The target was the wall-associated receptor kinase galacturonan-binding protein.

Target sequence: MWWMRVILVLLLPFSFLFQQGTCSASTEQEHTCLPSSCGKISNISYPFRLKDDPIHCGDSRYELSCANNVTTLYLYSGKYHVQSINYNNFTIRLVDPGVQQSNCSSLPRYFLSRSDFCDTYEYEDKHCKDPYQAVVEEDPSALLFEHIVYLNCSHQVTNSPKYVNTSSCLNLNSKSKGYYIYAMAGDLIAQDFQVGCHVKLVTPTSWSGLQRNQVLSYDVMHKALVYGFDISWFNLPCKNLCGDSDYCSFNYTTEKLHCYRFCHNFWGGDRDDRFCGKIYLYLSILF

Starting binder sequence: MLELNLGNVHIKIEFGEDASLVVVKIIDKETGEVPVHKRGVKTAEDAFKYAKDMVVRILSIDLDLDEEAEEYIDIIFEALDKLKEEYEKSK

In silico complex, binder last:
Amino acid sequence: MWWMRVILVLLLPFSFLFQQGTCSASTEQEHTCLPSSCGKISNISYPFRLKDDPIHCGDSRYELSCANNVTTLYLYSGKYHVQSINYNNFTIRLVDPGVQQSNCSSLPRYFLSRSDFCDTYEYEDKHCKDPYQAVVEEDPSALLFEHIVYLNCSHQVTNSPKYVNTSSCLNLNSKSKGYYIYAMAGDLIAQDFQVGCHVKLVTPTSWSGLQRNQVLSYDVMHKALVYGFDISWFNLPCKNLCGDSDYCSFNYTTEKLHCYRFCHNFWGGDRDDRFCGKIYLYLSILF
Amino acid sequence: MLELNLGNVHIKIEFGEDASLVVVKIIDKETGEVPVHKRGVKTAEDAFKYAKDMVVRILSIDLDLDEEAEEYIDIIFEALDKLKEEYEKSK
């Protein structure tokens, strides 16, 4: 009779520890967030998740949709198809859903330019809280994509090779409409400006083939649309690594993030942490 | 400096000391958007070229103005050309 009471007392502590182990198993379920997949995207992992994935397995700002085996991402006013996710350099490649590989008359559905992204310093007095970036570093020259600009002109443009004629694909009814559609790769600058030409659509591309082609045809530019464009999500791992007070940069050679701090000076500028003592002392000697 | 009000946009183009820095700022009064582009330059020729290039980019792409962009670009370019002539005469 007392043997059964002693056994029950010993088993009760073990049962409680086993239930504590079950709670630890719940913690291990957080560690065992399995990658999900949608169509050709075989590895959807933190920070990304599908709508049906456990909430703990992703960040709400990085939720993806899966419909008909197509992975989609909502970005500003548009819904884009995901082509790939690179977890080593924190990029995601997107394609506009209006673009069809087999149909060069297909156009992007959405207007999207670098100015829609708040991480470009073209916008004064805006704090960037967006989950995606158009640049990898604070250098505006490190833009992840180039523009393709569509222009509608009231006249033929013959004096600029940047104005690529689209009539092989788009101008099926041009003689009845009285206007001409051109595409341009890169920035629209003053020397390219034509009176009677208006921008109708801007779309990004990260296709390196545009840079290799000295003379562009619209068929080449359509390949750039089909390839799509890269955007970055490196601000999330940067914030996790460096916190709110430090800056972060990505080293493309090592594929690593580095934290650094700017020093304030009496000029109101920030400096790299490594130079704070030298810069401050140097300015103090001058004044 | 060039400062203009054209419909719903306010244009402010600043040239730094010795034309070493160009700041192009355009305020869209309707949306409150304020595209800003800046660059260090070596010559006055490069300064005015950059100013024109950024005016075209901002009005046509960043603010996505249509026919208004064409009118404003023409007015701003005339003002920049006049300012450049005045700068060259003062040398």
């Amino acid at each position: 009779m007392w043997w059964m009471r002693v056994i029950l007392v010993l088993l009760l502590p073990f049962s409680f520890l086993f239930q504590q182990g079950t709670c630890s198993a719940s913690t291990e379920q957080e560690h065992t967030c399995l990658p999900s997949s949608c169509g050709k995207i075989s590895n959807i992992s933190y920070p990304f998740r599908l709508k049906d994935d456990p909430i703990h397995c992703g960040d709400s700002r990085y939720e993806l949709s899966c419909a008909n085996n197509v992975t989609t991402l909502y970005l500003y006013s548009g819904k884009y198809h995901v082509q790939s996710i690179n977890y080593n350099n924190f990029t995601i490649r997107l394609v506009d859903p209006g673009v069809q590989q087999s149909n060069c008359s297909s156009l992007p559905r959405y207007f999207l330019s670098r100015s829609d992204f708040c991480d470009t310093y073209e916008y004064e007095d805006k704090h960037c809280k967006d989950p995606y970036q158009a640049v990898v570093e604070e250098d505006p020259s490190a833009l992840l994509f180039e523009h393709i600009v569509y222009l509608n002109c009231s006249h033929q443009v013959t004096n600029s090779p940047k104005y690529v004629n689209t009539s092989s694909c788009l101008n099926l009814n041009s003689k009845s409409k009285g206007y001409y559609i051109y595409a341009m790769a890169g920035d629209l600058i003053a020397q390219d400006f034509q009176v009677g030409c208006h921008v109708k659509l801007v779309t990004p591309t990260s296709w390196s083939g545009l840079q290799r082609n000295q003379v562009l045809s619209y068929d080449v530019m359509h390949k750039a649309l089909v390839y799509g464009f890269d955007i970055s999500w490196f601000n999330l791992p940067c914030k996790n690594l460096c916190g709110d007070s430090d800056y972060c940069s990505f080293n493309y050679t090592t594929e690593k993030l580095h934290c650094y701090r700017f020093c304030h000076n009496f000029w109101g500028g920030d400096r790299d942490d490594r130079f704070c003592g030298k810069i401050y002392l140097y300015l103090s000697i001058l004044f | 400096m060039l400062e203009l009000n054209l419909g719903n946009v306010h244009i402010k183009i600043e040239f730094g000391e010795d034309a070493s820095l160009v700041v192009v700022k355009i305020i869209d009064k309707e949306t409150g958007e304020v595209p800003v582009h800046k660059r260090g330059v070596k010559t006055a020729e490069d300064a005015f070229k950059y100013a024109k290039d950024m005016v075209v980019r901002i009005l046509s792409i960043d603010l996505d103005l249509d026919e208004e962009a064409e009118e404003y670009i023409d007015i701003i370019f005339e003002a920049l050309d006049k300012l450049k002539e005045e700068y060259e005469k003062s040398k």

All structures and binding outcomes described here were computed by a model, and none was measured.

The first mutant combined Lys25Ala and Lys52Arg. The binder's Lys25, on strand 3, had no lasting target contact, while Lys52, on helix 1, grazed target Ala190. By the model, the mutant was less likely to bind than the starting design. It could not be placed reliably on the target, and the sparse original contacts did not explain why.

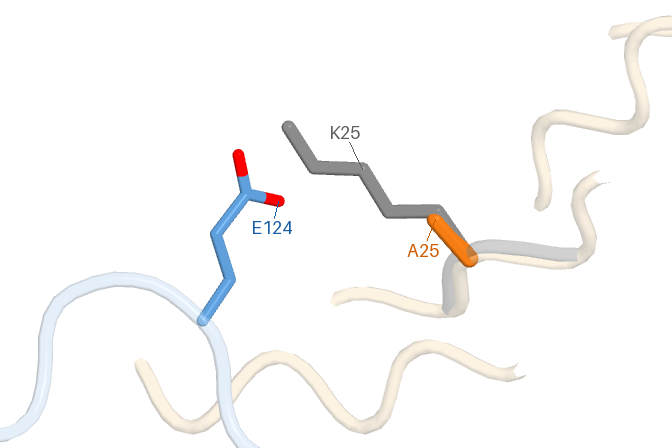
Lys25Ala near target Glu124, overlaid on the earlier pose, with the old side chain gray, the new one orange and the target blue. Here and below, any dashes link polar atoms that lie close in one sampled model; the text goes by what most predictions agree on, which may be fewer bonds.

Pro35Lys replaced a proline on binder strand 4 that had no regular partner on the target. The predicted likelihood of binding stayed about the same, and the starting design was retained. The lysine only brushed target Ser115 and Tyr123, probably too lightly to matter.

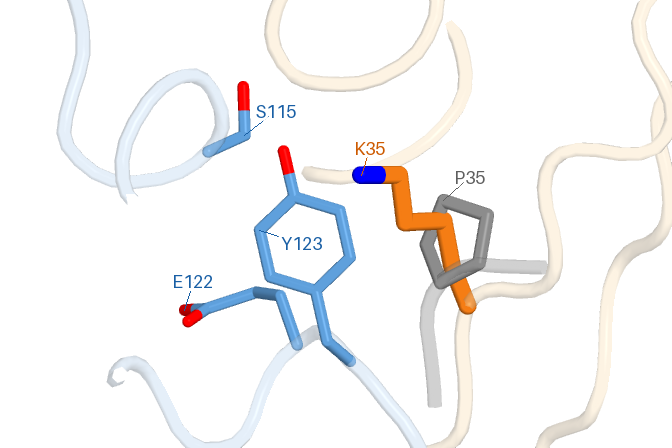
Pro35Lys with target Ser115, Glu122 and Tyr123.

On the same strand, Glu33Met changed a glutamate that also lacked a consistent target contact. The model found this mutant more likely to bind, and it became the best design so far. Methionine lay against target Ser115, Tyr121 and Tyr123. Its flexible, nonpolar side chain presumably suited the two aromatic rings better than a carboxylate, which is costly to withdraw from water.

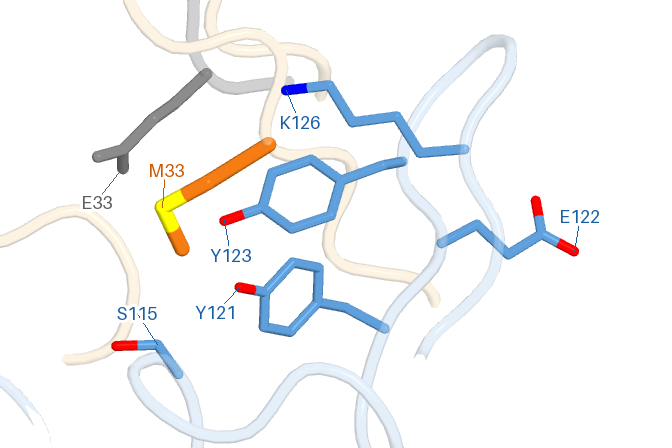
Glu33Met with target Ser115, Tyr121 and Tyr123.

Ile73Leu altered a residue of binder helix 2 that rested against target Phe193. Compared with the best design so far, the mutant was far less likely to bind in the model. Leucine still met Phe193, but binder Met33 lost its contact with target Ser115. Moving the side chain's branch may have shifted how the binder sat, although the contacts hardly explained so large a drop.

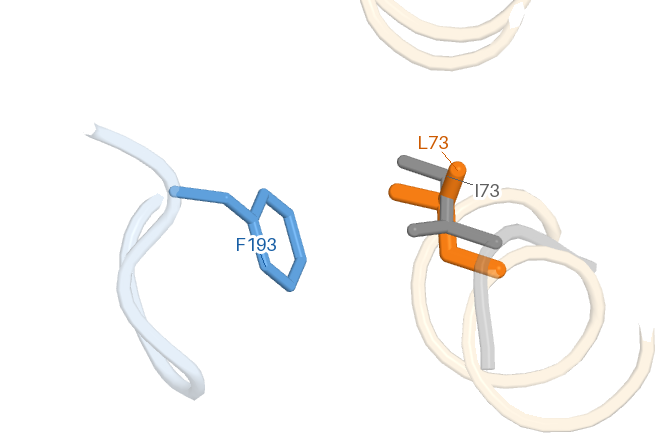
Ile73Leu beside target Phe193.

Glu17Ile put a hydrophobic residue in place of a binder loop glutamate with no persistent target contact. Binding was predicted to be less likely. The isoleucine found no partner either, while binder Met33 parted from target Ser115 and Tyr121, and binder Asp62 lost a backbone hydrogen bond to Ser115. The effect therefore seemed indirect, perhaps passing through the shape of the loop.

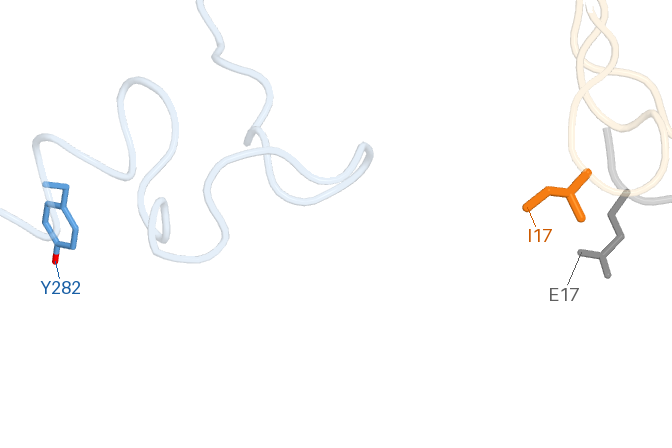
Glu17Ile with target Tyr282.

Arg57Glu reversed a charge on binder helix 1. The arginine had formed a salt bridge with target Asp187 while lying against the similarly charged target Arg114. The model rated the mutant much less likely to bind and gave it no dependable placement. A plausible cause was the loss of the salt bridge, compounded by bringing a second carboxylate toward Asp187.

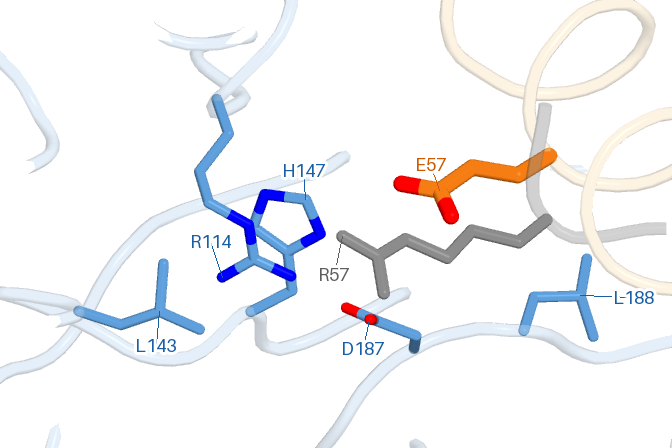
Arg57Glu with target Arg114, Asp187 and Leu188.

In Phe77Trp, a larger ring system replaced the helix 2 phenylalanine that touched target Ala190. This mutant was far less likely to bind, by the model. No convincing arrangement of the complex emerged, suggesting that the space beside Ala190, or within the binder itself, could not accommodate an indole.

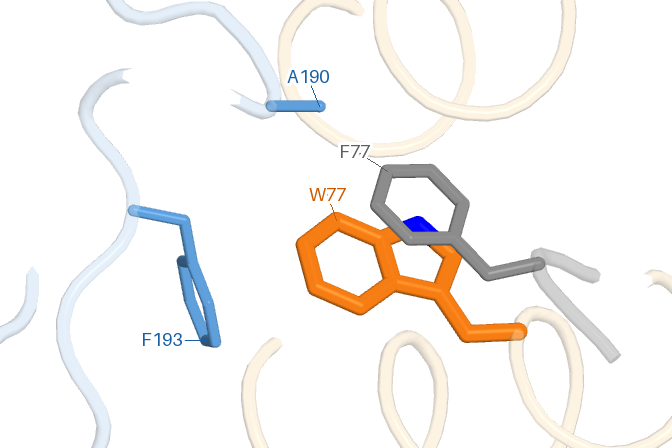
Phe77Trp with target Ala190 and Phe193.

The next mutant paired Glu67Leu with Ile73Tyr, both on binder helix 2. Glu67 had leaned on target His198, and Ile73 on target Phe193. Together the changes made predicted binding much less likely, and the binder's position became uncertain. Tyrosine may have been too bulky where even leucine had fared badly, but its effect could not be separated from the loss of the glutamate.

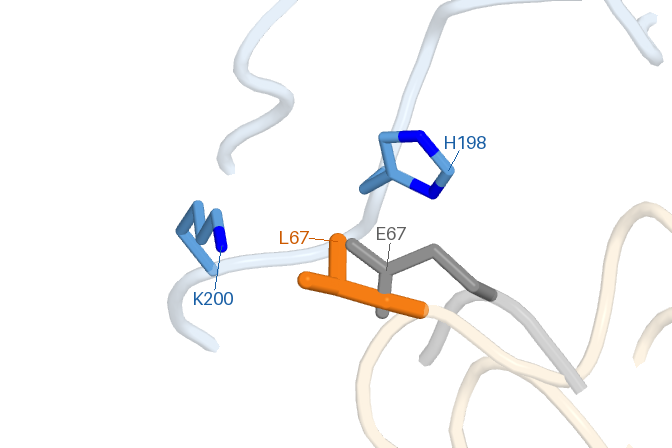
Glu67Leu with target His198 and Lys200.

Asp53Glu and Ile61Val came together on binder helix 1. Asp53 had touched target Ile189 and hydrogen-bonded to the backbone of Ala190, while Ile61 had nestled against target Val149, Asp187 and Val202. The model judged the mutant far less likely to bind and could not settle on a complex. The longer acid may have overshot its hydrogen bond, or the shorter valine may have left a gap. Both changes preserved chemical character, so the result pointed to a need for the right reach.

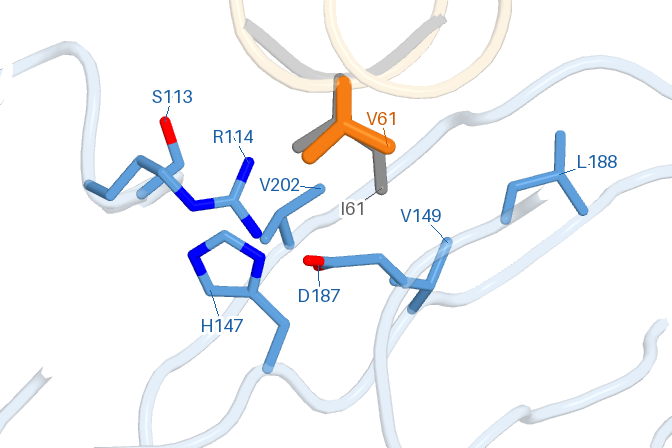
Ile61Val overlaid on the earlier pose, with target Val149, Asp187 and Val202.

Another mutant joined Arg57Tyr to Phe77Trp, replacing the binder's arginine beside target Arg114 and Asp187 and its phenylalanine beside target Ala190. The computed likelihood of binding fell steeply, with no trustworthy bound structure. Tyrosine could not supply a salt bridge to Asp187, but Phe77Trp had caused a large drop alone, so the tyrosine's share remained unknown.

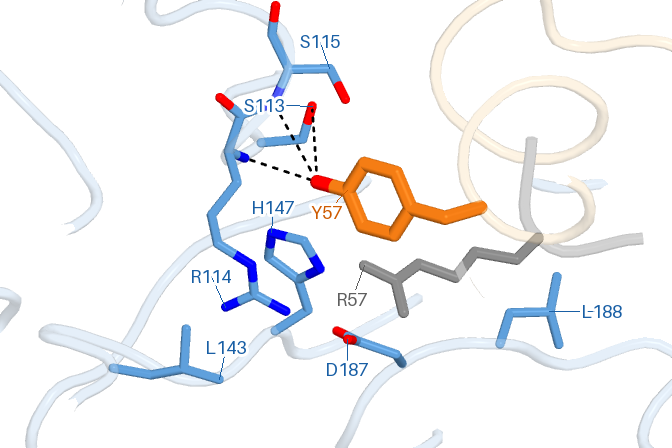
Arg57Tyr with target Arg114, His147 and Asp187.

Asp64Asn removed the charge from a binder loop residue lying against target Phe111. By the model, this mutant was more likely to bind, and the change joined Glu33Met in the best design so far. Asparagine kept the same contact. A neutral amide of nearly the same size was probably easier than a carboxylate to hold beside a nonpolar ring.

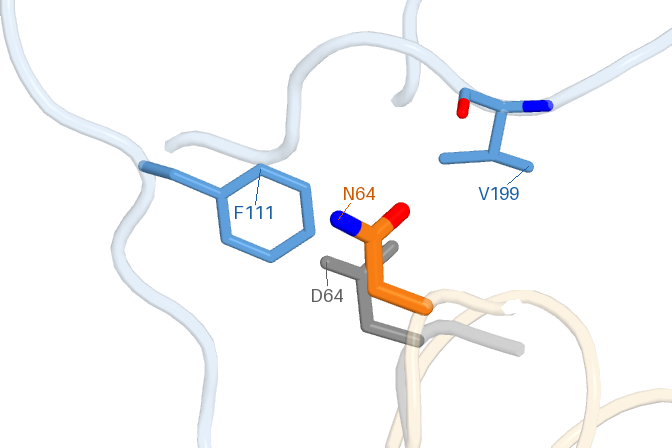
Asp64Asn with target Phe111 and Val199.

Arg57Pro substituted proline for the binder arginine that paired with target Asp187. The resulting protein was predicted to be much less likely to bind, and it had no well-defined position on the target. Like glutamate and tyrosine, proline gave up the salt bridge. Lacking a backbone amide hydrogen, it may also have distorted helix 1.

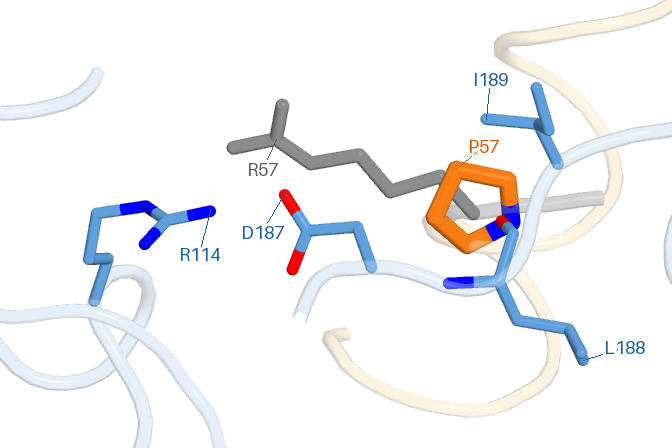
Arg57Pro overlaid on the earlier pose, with target Arg114, Asp187 and Ile189.

Lys38Tyr was combined with Asp62Leu. Binder Lys38, on strand 4, had made a salt bridge with target Glu122, and Asp62, on helix 1, had touched target Ser115. The pair left the binder less likely to bind, according to the model. It adopted a different pose, in which Tyr38 lay among target Phe111, His147, Val149, Phe193, Val199 and Val202 and made backbone hydrogen bonds to Ser113 and Ser115. Binder Leu62 had no stable partner. Burying the tyrosine apparently did not make up for abandoning the earlier arrangement.

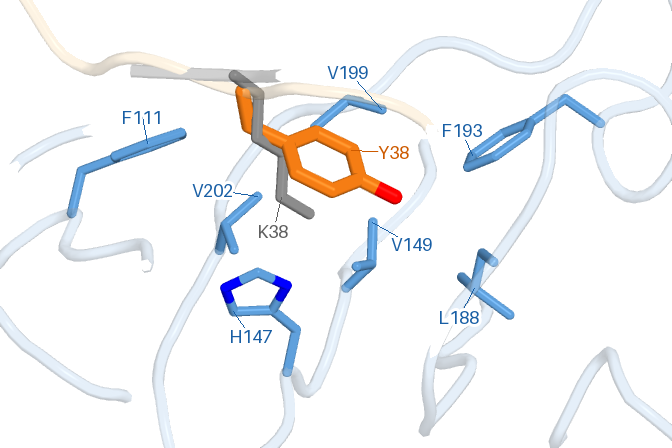
Lys38Tyr with the old binder overlaid on the new pose, among target Phe111, His147, Val149 and Phe193.

Val56Asp changed the helix 1 valine that fitted against target Leu188, Ile189 and Ala190. Binding became far less likely in the model, which offered no reliable structure for the complex. The probable reason was that these nonpolar side chains could not compensate a carboxylate for the water it would have to shed.

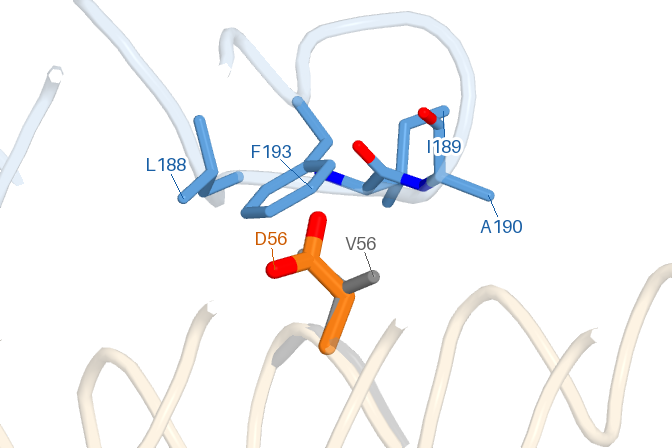
Val56Asp overlaid on the earlier pose, with target Leu188, Ile189 and Ala190.

Pro35Lys appeared again, now with Asp74Lys on binder helix 2. Neither original residue had a sustained contact with the target. The model rated the mutant more likely to bind, and both changes entered the best design so far. Lys35 hydrogen-bonded to target Thr120 and lay against Tyr121, while Lys74 rested on target Phe193 and Val195. Binder Asp62 also gained a salt bridge with target Arg114. The lysines' long hydrocarbon stems could plausibly cover nonpolar surface while their charged tips stayed in polar surroundings. Pro35Lys alone had made little difference, but in an earlier background, so neither change could take sole credit.

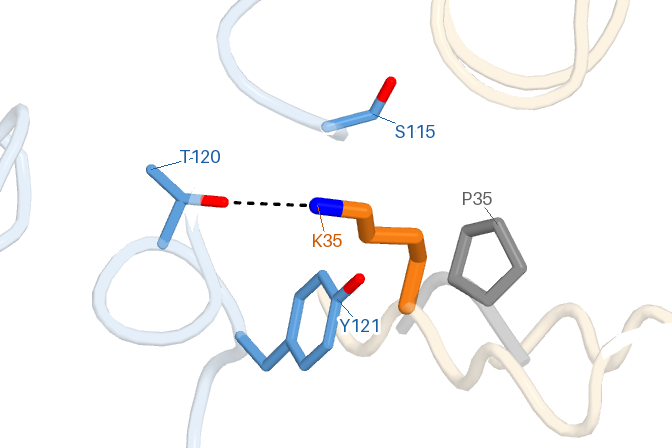
Pro35Lys with target Ser115, Thr120 and Tyr121.

Arg57Glu was then paired with Glu67Asp. Binder Arg57 had touched target Arg114 and formed its salt bridge with Asp187, and binder Glu67 had rested on target His198. This mutant was less likely to bind than the best design so far, by the model. Glu57 made a salt bridge with Arg114 but sat near the negative Asp187, while Asp67 kept the His198 contact and added a hydrogen bond to it. Binder Lys35 gained a hydrogen bond to the backbone of target Ser115, and binder Ile61 lost touch with Asp187. The new polar contacts seemingly failed to offset the repulsion and lost packing around Asp187.

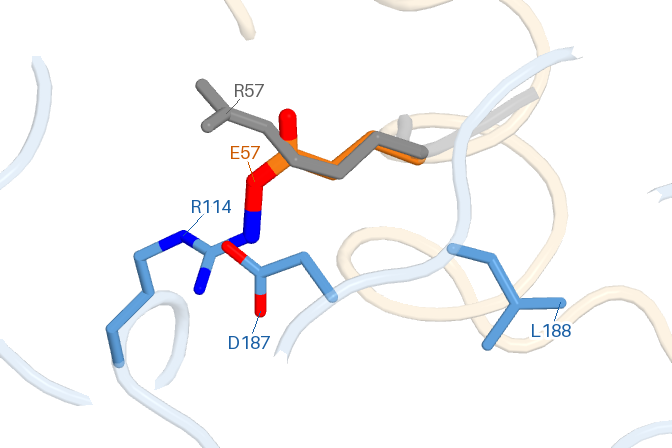
Arg57Glu among target Arg114, Asp187 and Leu188.

The best design overall carried Glu33Met, Pro35Lys, Asp64Asn and Asp74Lys. By the model, it was far more likely to bind than the starting design, and its interface was predicted with confidence.

Final binder sequence: MLELNLGNVHIKIEFGEDASLVVVKIIDKETGMVKVHKRGVKTAEDAFKYAKDMVVRILSIDLNLDEEAEEYIKIIFEALDKLKEEYEKSK

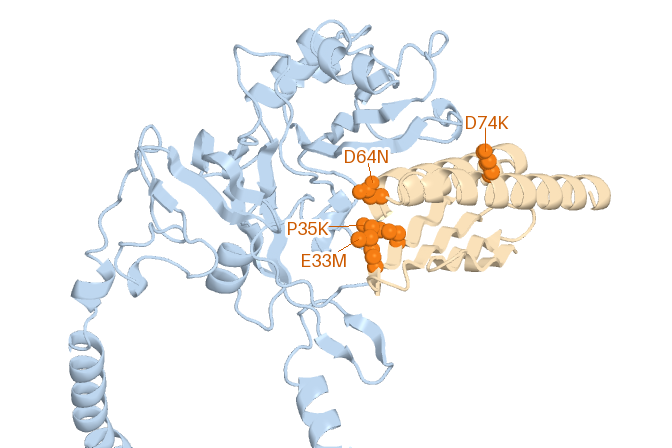
The whole final complex, with the target pale blue, the binder pale orange and the side chains that differ from the start as orange spheres.

The predictions favored a binder that met this target with two closely fitted helices. On helix 1, that meant a short acid at position 53 for the backbone of target Ala190, a small nonpolar residue at 56 for target Leu188 through Ala190, and arginine at 57 for target Asp187. Isoleucine at 61 reached target Val202, and aspartate at 62 paired with target Arg114. On helix 2, isoleucine at 73 suited target Phe193, and phenylalanine at 77 suited target Ala190. Binder Asp66 paired with target Lys200, and binder Glu70 hydrogen-bonded to target Gly196 and His198. Those two binder residues were never varied, and positions 53, 61 and 62 changed only in double mutants.

Around this core, the model preferred uncharged or long side chains beside the target's aromatic rings: methionine at 33 by Tyr121, asparagine at 64 by Phe111, and lysines at 35 and 74, taken together, by Tyr121 and Phe193. It disfavored an acid at 56, every tested mutant lacking Arg57, a reshaped side chain at 73 and a larger ring at 77. Within the helical core, chemical similarity was no assurance that a replacement would fit.